# Fitting a nanobody to a KTSC domain

How does a binder grip a surface that mixes oily, polar and charged groups? On this KTSC domain-containing protein from Sphingomonadaceae, aromatic rings lie beside serines, asparagines, arginines and an aspartate. Covering the rings sheds water, but any polar group buried along with them needs a new partner.

The binder is a 126-residue nanobody. None of these designs has been made or tested, so all structures and outcomes are computed.

Target sequence: MPSSVIRRFDYDERDQRLDIEFVSGNRYSYHQVPARIATALRAATSKGSFFNRRIRDHFAFTRREAD

Starting nanobody: QVQLQESGGGLVQAGGSLRLSCAASGGNLEFYVMAWFRQAPGKAREFAAGIDLDGDRTDYEDSVKGRFTISRDNAKNTMYLQMNSLKPEDTAVYYCAATDPGFLGWYSHSFPPMYWGKGTQVTVSS

The predicted pose of the binder on its target:
Amino acid sequence: MPSSVIRRFDYDERDQRLDIEFVSGNRYSYHQVPARIATALRAATSKGSFFNRRIRDHFAFTRREAD
Amino acid sequence: QVQLQESGGGLVQAGGSLRLSCAASGGNLEFYVMAWFRQAPGKAREFAAGIDLDGDRTDYEDSVKGRFTISRDNAKNTMYLQMNSLKPEDTAVYYCAATDPGFLGWYSHSFPPMYWGKGTQVTVSS
Repeated sequence: MPSSVIRRFDYDERDQRLDIEFVSGNRYSYHQVPARIATALRAATSKGSFFNRRIRDHFAFTRREAD
Repeated sequence: QVQLQESGGGLVQAGGSLRLSCAASGGNLEFYVMAWFRQAPGKAREFAAGIDLDGDRTDYEDSVKGRFTISRDNAKNTMYLQMNSLKPEDTAVYYCAATDPGFLGWYSHSFPPMYWGKGTQVTVSS
């Protein structure tokens, strides 16, 4: 079932940065994200719902542009 | 690319109601935070209402709170704006907009909406 608004994500524990690419193709970096949040996102049954509740509006972010 | 089309605008007397629709093609609205904006003659386009991916959170400009209700039906790929108790001040072109879910709020100067509809005119007369 194609259900996720998130195409892919990576977590950099050293920098505490969560990088997310959405199905739109746009990429965002979320800063100062505790490792437990990234682990919970990885384990979530609905990653889009988890993102909406626990990540969106909770962390500072930058938008990354593809060249 | 997502294309957005508004409908449901028209002329209505003050105190009346209208329901606007925003239908999408070329993509699924379920992947976007959605909003309605409006632009009164001679004024800047302004945020009116927003709704998140699941419809769990909504937000409204103060001047429309309690009178306007935003909703979405992802199965029909459509967003709605129910406008009640309309006032002449509500006269504007109303636009639907779709924004990436990755950013705070419903839009910003740094993250403007990705897709806009062409607008539908709402005219409220006394």

Numbering runs sequentially along each chain, not by an antibody scheme. The nanobody approaches mainly through its CDR3 loop, with help from CDR1 and CDR2. Each round modifies the parent, meaning the best design so far, and is compared with it.

## Round 1: G102E

What happens when this CDR3 glycine becomes glutamate?

Result: G102E ranks lower, and the parent stays. G102 makes a backbone hydrogen bond to target Y30, whereas the variant has no reliably predicted pose. A long, charged side chain probably fits poorly among the target's aromatic rings.

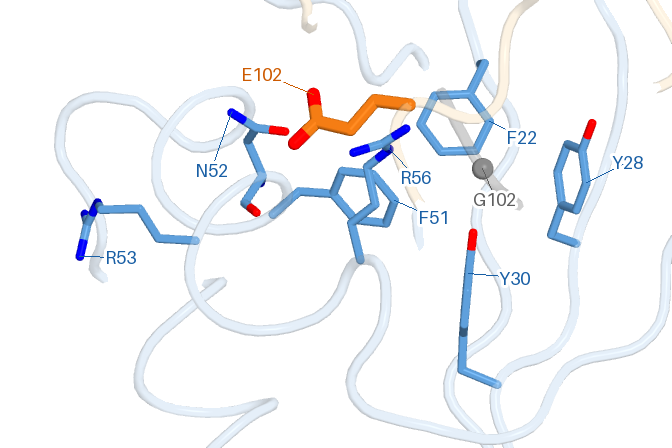
G102E laid onto the parent's pose near target F22, Y28 and Y30, with the old side chain gray, the new one orange and target residues blue. Throughout, dashed lines are the polar contacts of just the one model drawn; a bond that most other predictions lack is treated as absent in the text.

## Round 2: L104Y

How does tyrosine compare with leucine at this CDR3 position?

Result: L104Y ranks higher and is carried forward. Both residues rest against target D57 and F61, and binder F103 gains a backbone hydrogen bond to target R56. The broader ring may seat the loop better.

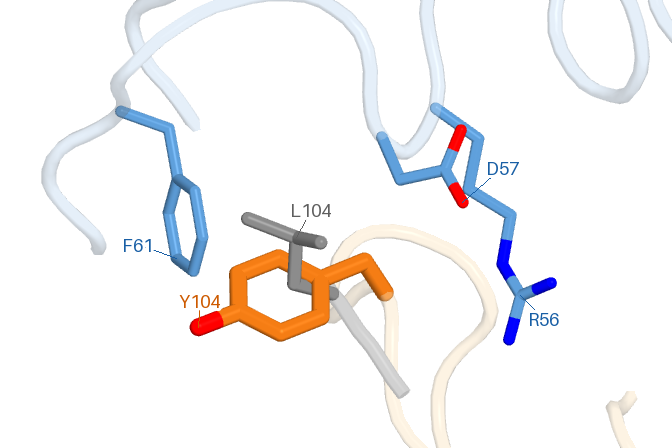
L104Y beside target R56, D57 and F61.

## Round 3: G105R

What does arginine do in place of the next CDR3 glycine?

Result: G105R is computed to be favorable and joins the parent. The glycine's backbone hydrogen bond to target R56 disappears, and the arginine finds no lasting partner on the target. Elsewhere, binder D52 trades its hydrogen bond to target N52 for a salt bridge with R56, and binder Y32 settles against target S24, while other CDR2 contacts lapse. Any benefit appears indirect.

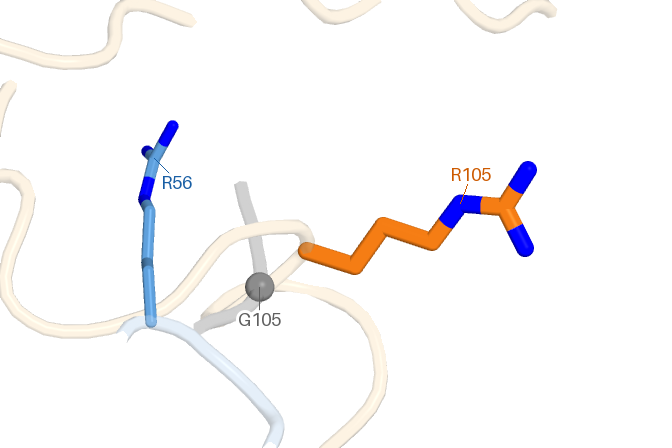
G105R with target R56.

## Round 4: G102A

What follows from adding a methyl group at position 102?

Result: G102A ranks higher and is kept. Alanine retains the backbone bond to target Y30 and adds packing against target F22 and Y28. Taken with the glutamate result, this suggests room for a small nonpolar group.

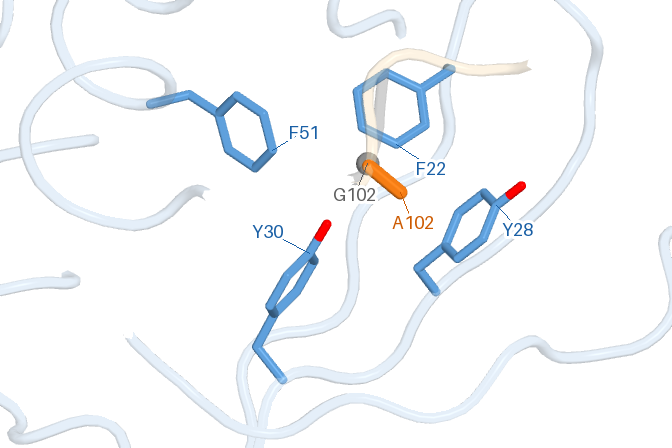
G102A among target F22, Y28, Y30 and F51.

## Round 5: D52P

How does proline fare in place of this CDR2 aspartate?

Result: D52P ranks far lower and is discarded. The salt bridge to target R56 is no longer possible, and no dependable pose emerges. Proline may also distort CDR2, so charge need not be the whole explanation.

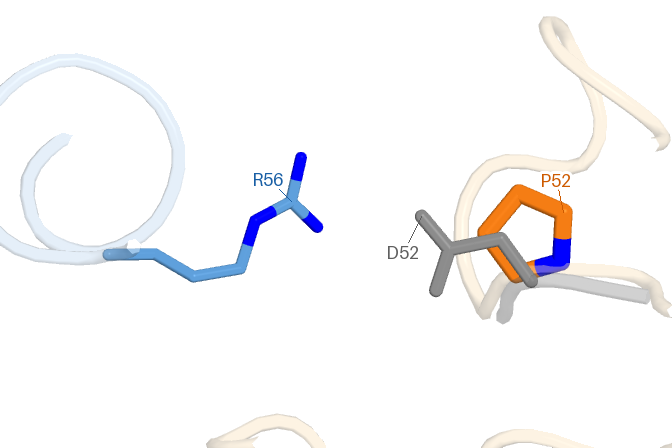
D52P near target R56.

## Round 6: D100E

What is the effect of lengthening this CDR3 acid by one carbon?

Result: D100E is computed to be strongly unfavorable, leaving the parent in place. Like aspartate, glutamate hydrogen-bonds to target S24, N26 and Y28 and lies against F22. However, binder P101 loses its backbone bond to target R56, and binder Y32 and M114 lose packing. The extra length seems to displace neighboring residues.

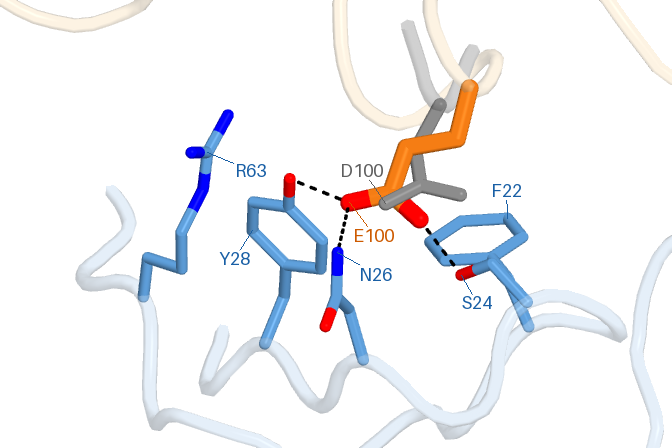
D100E with target F22, S24, N26 and Y28.

## Round 7: D100S

And with a small, neutral serine there?

Result: The design ranks far lower, so D100S is dropped. No convincing binding arrangement is predicted. A short hydroxyl side chain presumably cannot replace the aspartate's bonds to target S24, N26 and Y28.

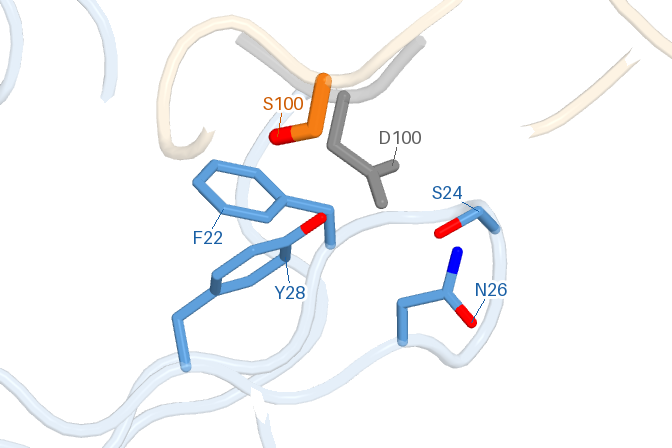
D100S laid onto the parent's pose by target S24, N26 and Y28.

## Round 8: P112E

What does glutamate do in place of this proline late in CDR3?

Result: P112E ranks about level with the parent and is not adopted. Proline only grazes target R63, and glutamate makes no persistent contact despite its opposite charge. Elsewhere, some packing is gained and some backbone bonds are lost. The position looks peripheral.

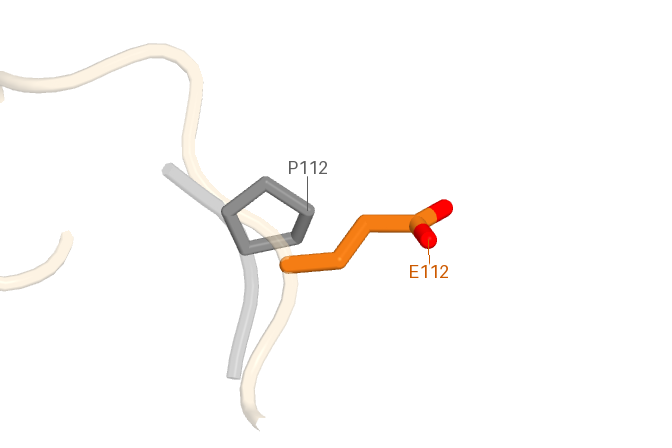
P112E, with no target residue close enough to be drawn.

## Round 9: F31T

How does threonine compare with this CDR1 phenylalanine?

Result: F31T is computed to be highly unfavorable and is set aside. The ring covers target P2, S4, V5 and V23, and without it the pose becomes uncertain. Threonine is probably too small to cover this largely nonpolar patch.

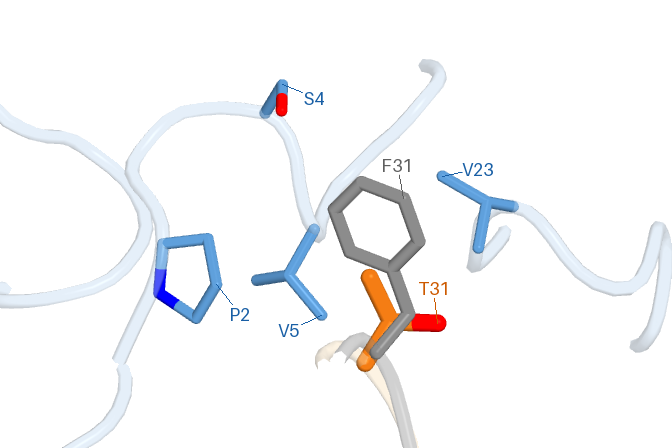
F31T laid onto the parent's pose beside target P2, S4, V5 and V23.

## Round 10: P101E

What happens when this CDR3 proline becomes glutamate?

Result: P101E ranks far below the parent, which stands. Proline nestles against target V5 and F22 while its backbone bonds to R56. The variant cannot be placed with confidence, plausibly because it both loosens the loop and brings charge to an oily surface.

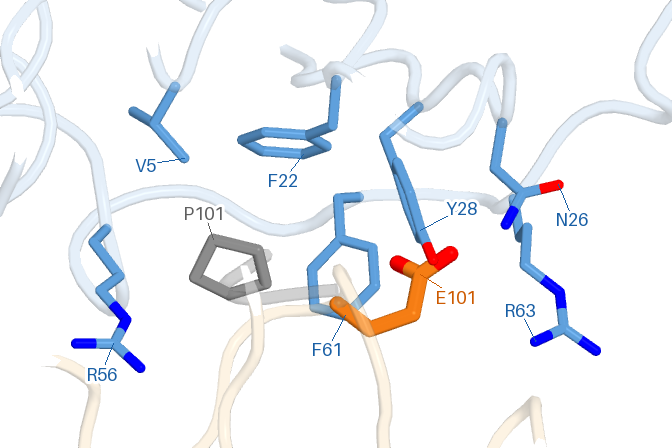
P101E laid onto the parent's pose near target V5, F22 and R56.

## Round 11: F103G

What follows from removing this CDR3 side chain?

Result: F103G ranks higher and becomes the parent. Phenylalanine packs against target F61 and bonds through its backbone to R56, whereas glycine only brushes that region. A like-charge approach between binder R57 and target R56 also disappears. Relief of repulsion or backbone strain could contribute, but the contacts do not settle the cause.

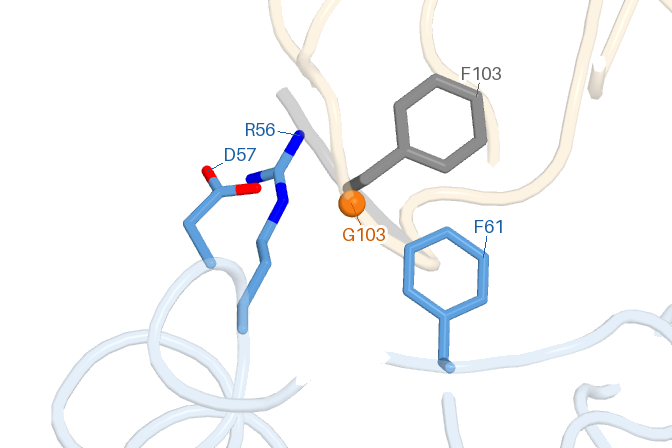
F103G beside target R56, D57 and F61.

## Round 12: D100N

How does asparagine, the aspartate's neutral counterpart, perform?

Result: D100N ranks far lower and is not kept. The aspartate's network with target S24, N26 and Y28 gives way to an uncertain pose. Asparagine matches its size but removes the charge and swaps an acceptor for a donor. Together, the variants here suggest that both length and a carboxylate matter.

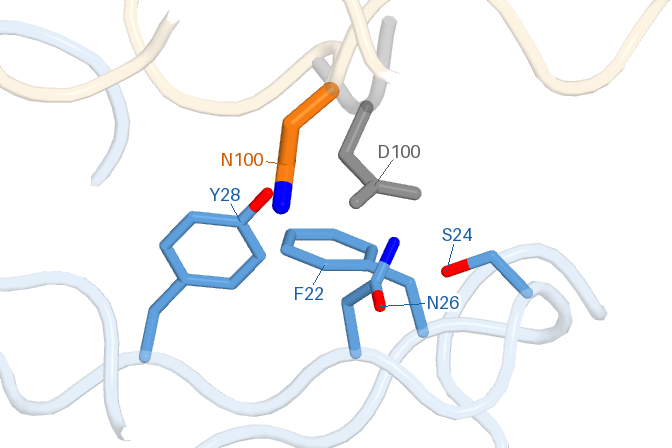
D100N laid onto the parent's pose by target S24, N26 and Y28.

## Round 13: Y104R

What changes with arginine at position 104?

Result: Y104R is computed to be roughly neutral, so tyrosine stays. Arginine keeps the backbone bond to target D57 and exchanges packing on F61 for packing on R56 and D57, plus hydrogen bonds to target N52. It also brings positive charge close to R56, which may offset the gains.

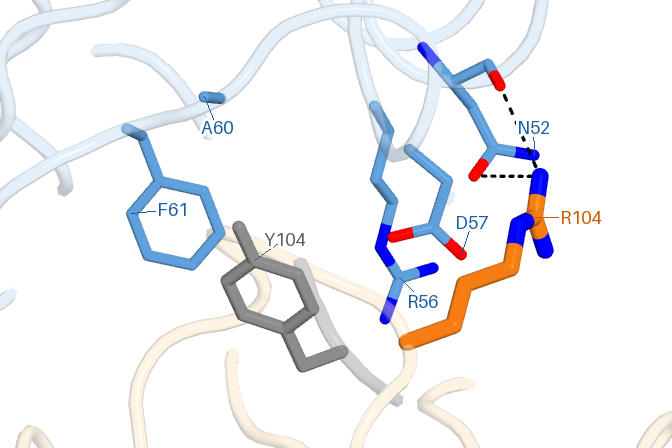
Y104R among target N52, R56, D57 and F61.

## Round 14: M114L

How does leucine compare with methionine near the end of CDR3?

Result: M114L leaves the ranking essentially unchanged and is not retained. Methionine lies against target N26 and R63, which leucine scarcely reaches, while binder F111 gains contact with target Y28. The methionine's packing appears dispensable.

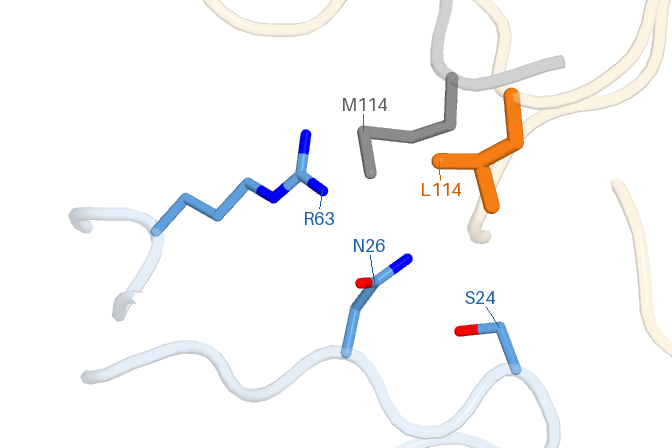
M114L near target S24, N26 and R63.

## Round 15: D52Y

What does tyrosine do at binder position 52?

Result: D52Y is computed to be unfavorable, and aspartate remains. Tyrosine touches target M1, N52 and R56 and hydrogen-bonds to N52, but gives up the salt bridge to R56. As with proline, losing that charge pair is a likely cost, and the added contacts do not repay it.

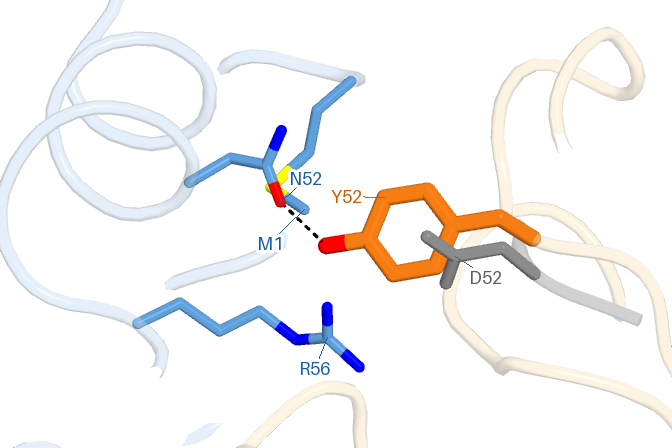
D52Y with target M1, N52 and R56.

## Round 16: F31Y + V33Q + M114T

How do these substitutions in CDR1 and CDR3 fare together?

Result: The combination ranks higher and is adopted. Y31 covers the same patch as phenylalanine and adds a hydrogen bond to target S4. Q33 hydrogen-bonds to target R56, which valine hardly reaches. T114 replaces methionine's packing with a hydrogen bond to target N26. Binder Y104 also gains a bond to target N52 and packing on R56 and D57. Better pairing of polar groups may explain the gain, but no single substitution can be credited.

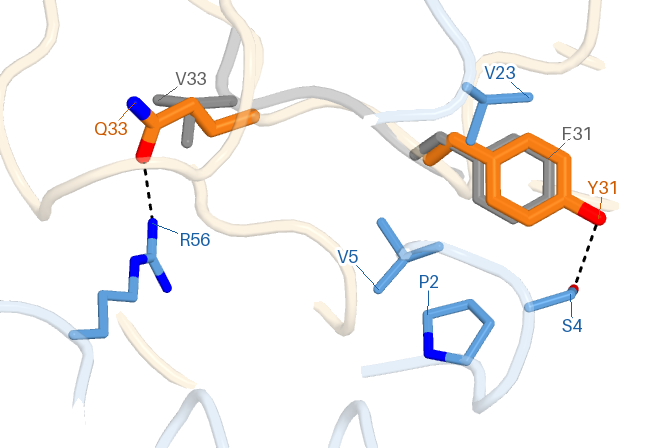
F31Y and V33Q with target P2, S4, V5, V23 and R56.

## What this target wants

The best design carries F31Y + V33Q + G102A + F103G + L104Y + G105R + M114T. It ranks far higher than the starting nanobody, and its interface is predicted with confidence.

Final nanobody: QVQLQESGGGLVQAGGSLRLSCAASGGNLEYYQMAWFRQAPGKAREFAAGIDLDGDRTDYEDSVKGRFTISRDNAKNTMYLQMNSLKPEDTAVYYCAATDPAGYRWYSHSFPPTYWGKGTQVTVSS

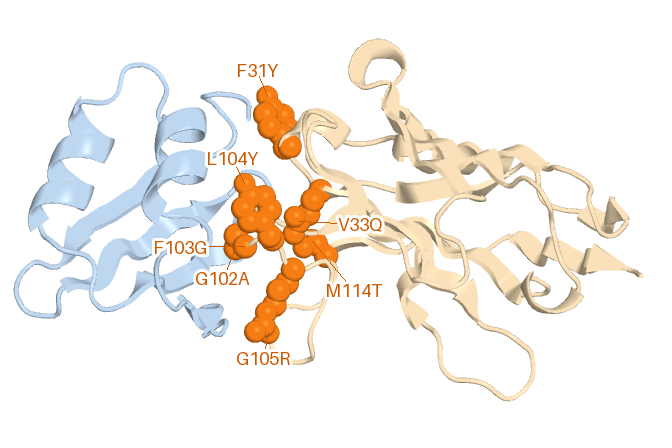
The whole final complex, with the target pale blue, the binder pale orange and side chains that differ from the start as orange spheres.

The predictions favor a precisely fitted CDR3 core. Binder position 100 calls for aspartate, facing target S24, N26 and Y28. Proline at 101 and alanine at 102 suit the nonpolar surface around target F22, and their backbones bond to target R56 and Y30. Glycine outranks phenylalanine at 103, tyrosine and arginine serve about equally at 104, and arginine at 105 seems to help indirectly.

Around that core, the predictions favor an aromatic ring at binder 31 over target P2, V5 and V23, and aspartate at binder 52 opposite target R56. The hydrogen bonds from binder Y31, Q33 and T114 are supported only as a set.

The changes to avoid, on these predictions, are altering the length or charge of binder D100, placing glutamate at 101 or 102, shrinking the ring at 31 to threonine, and giving up the acid at 52.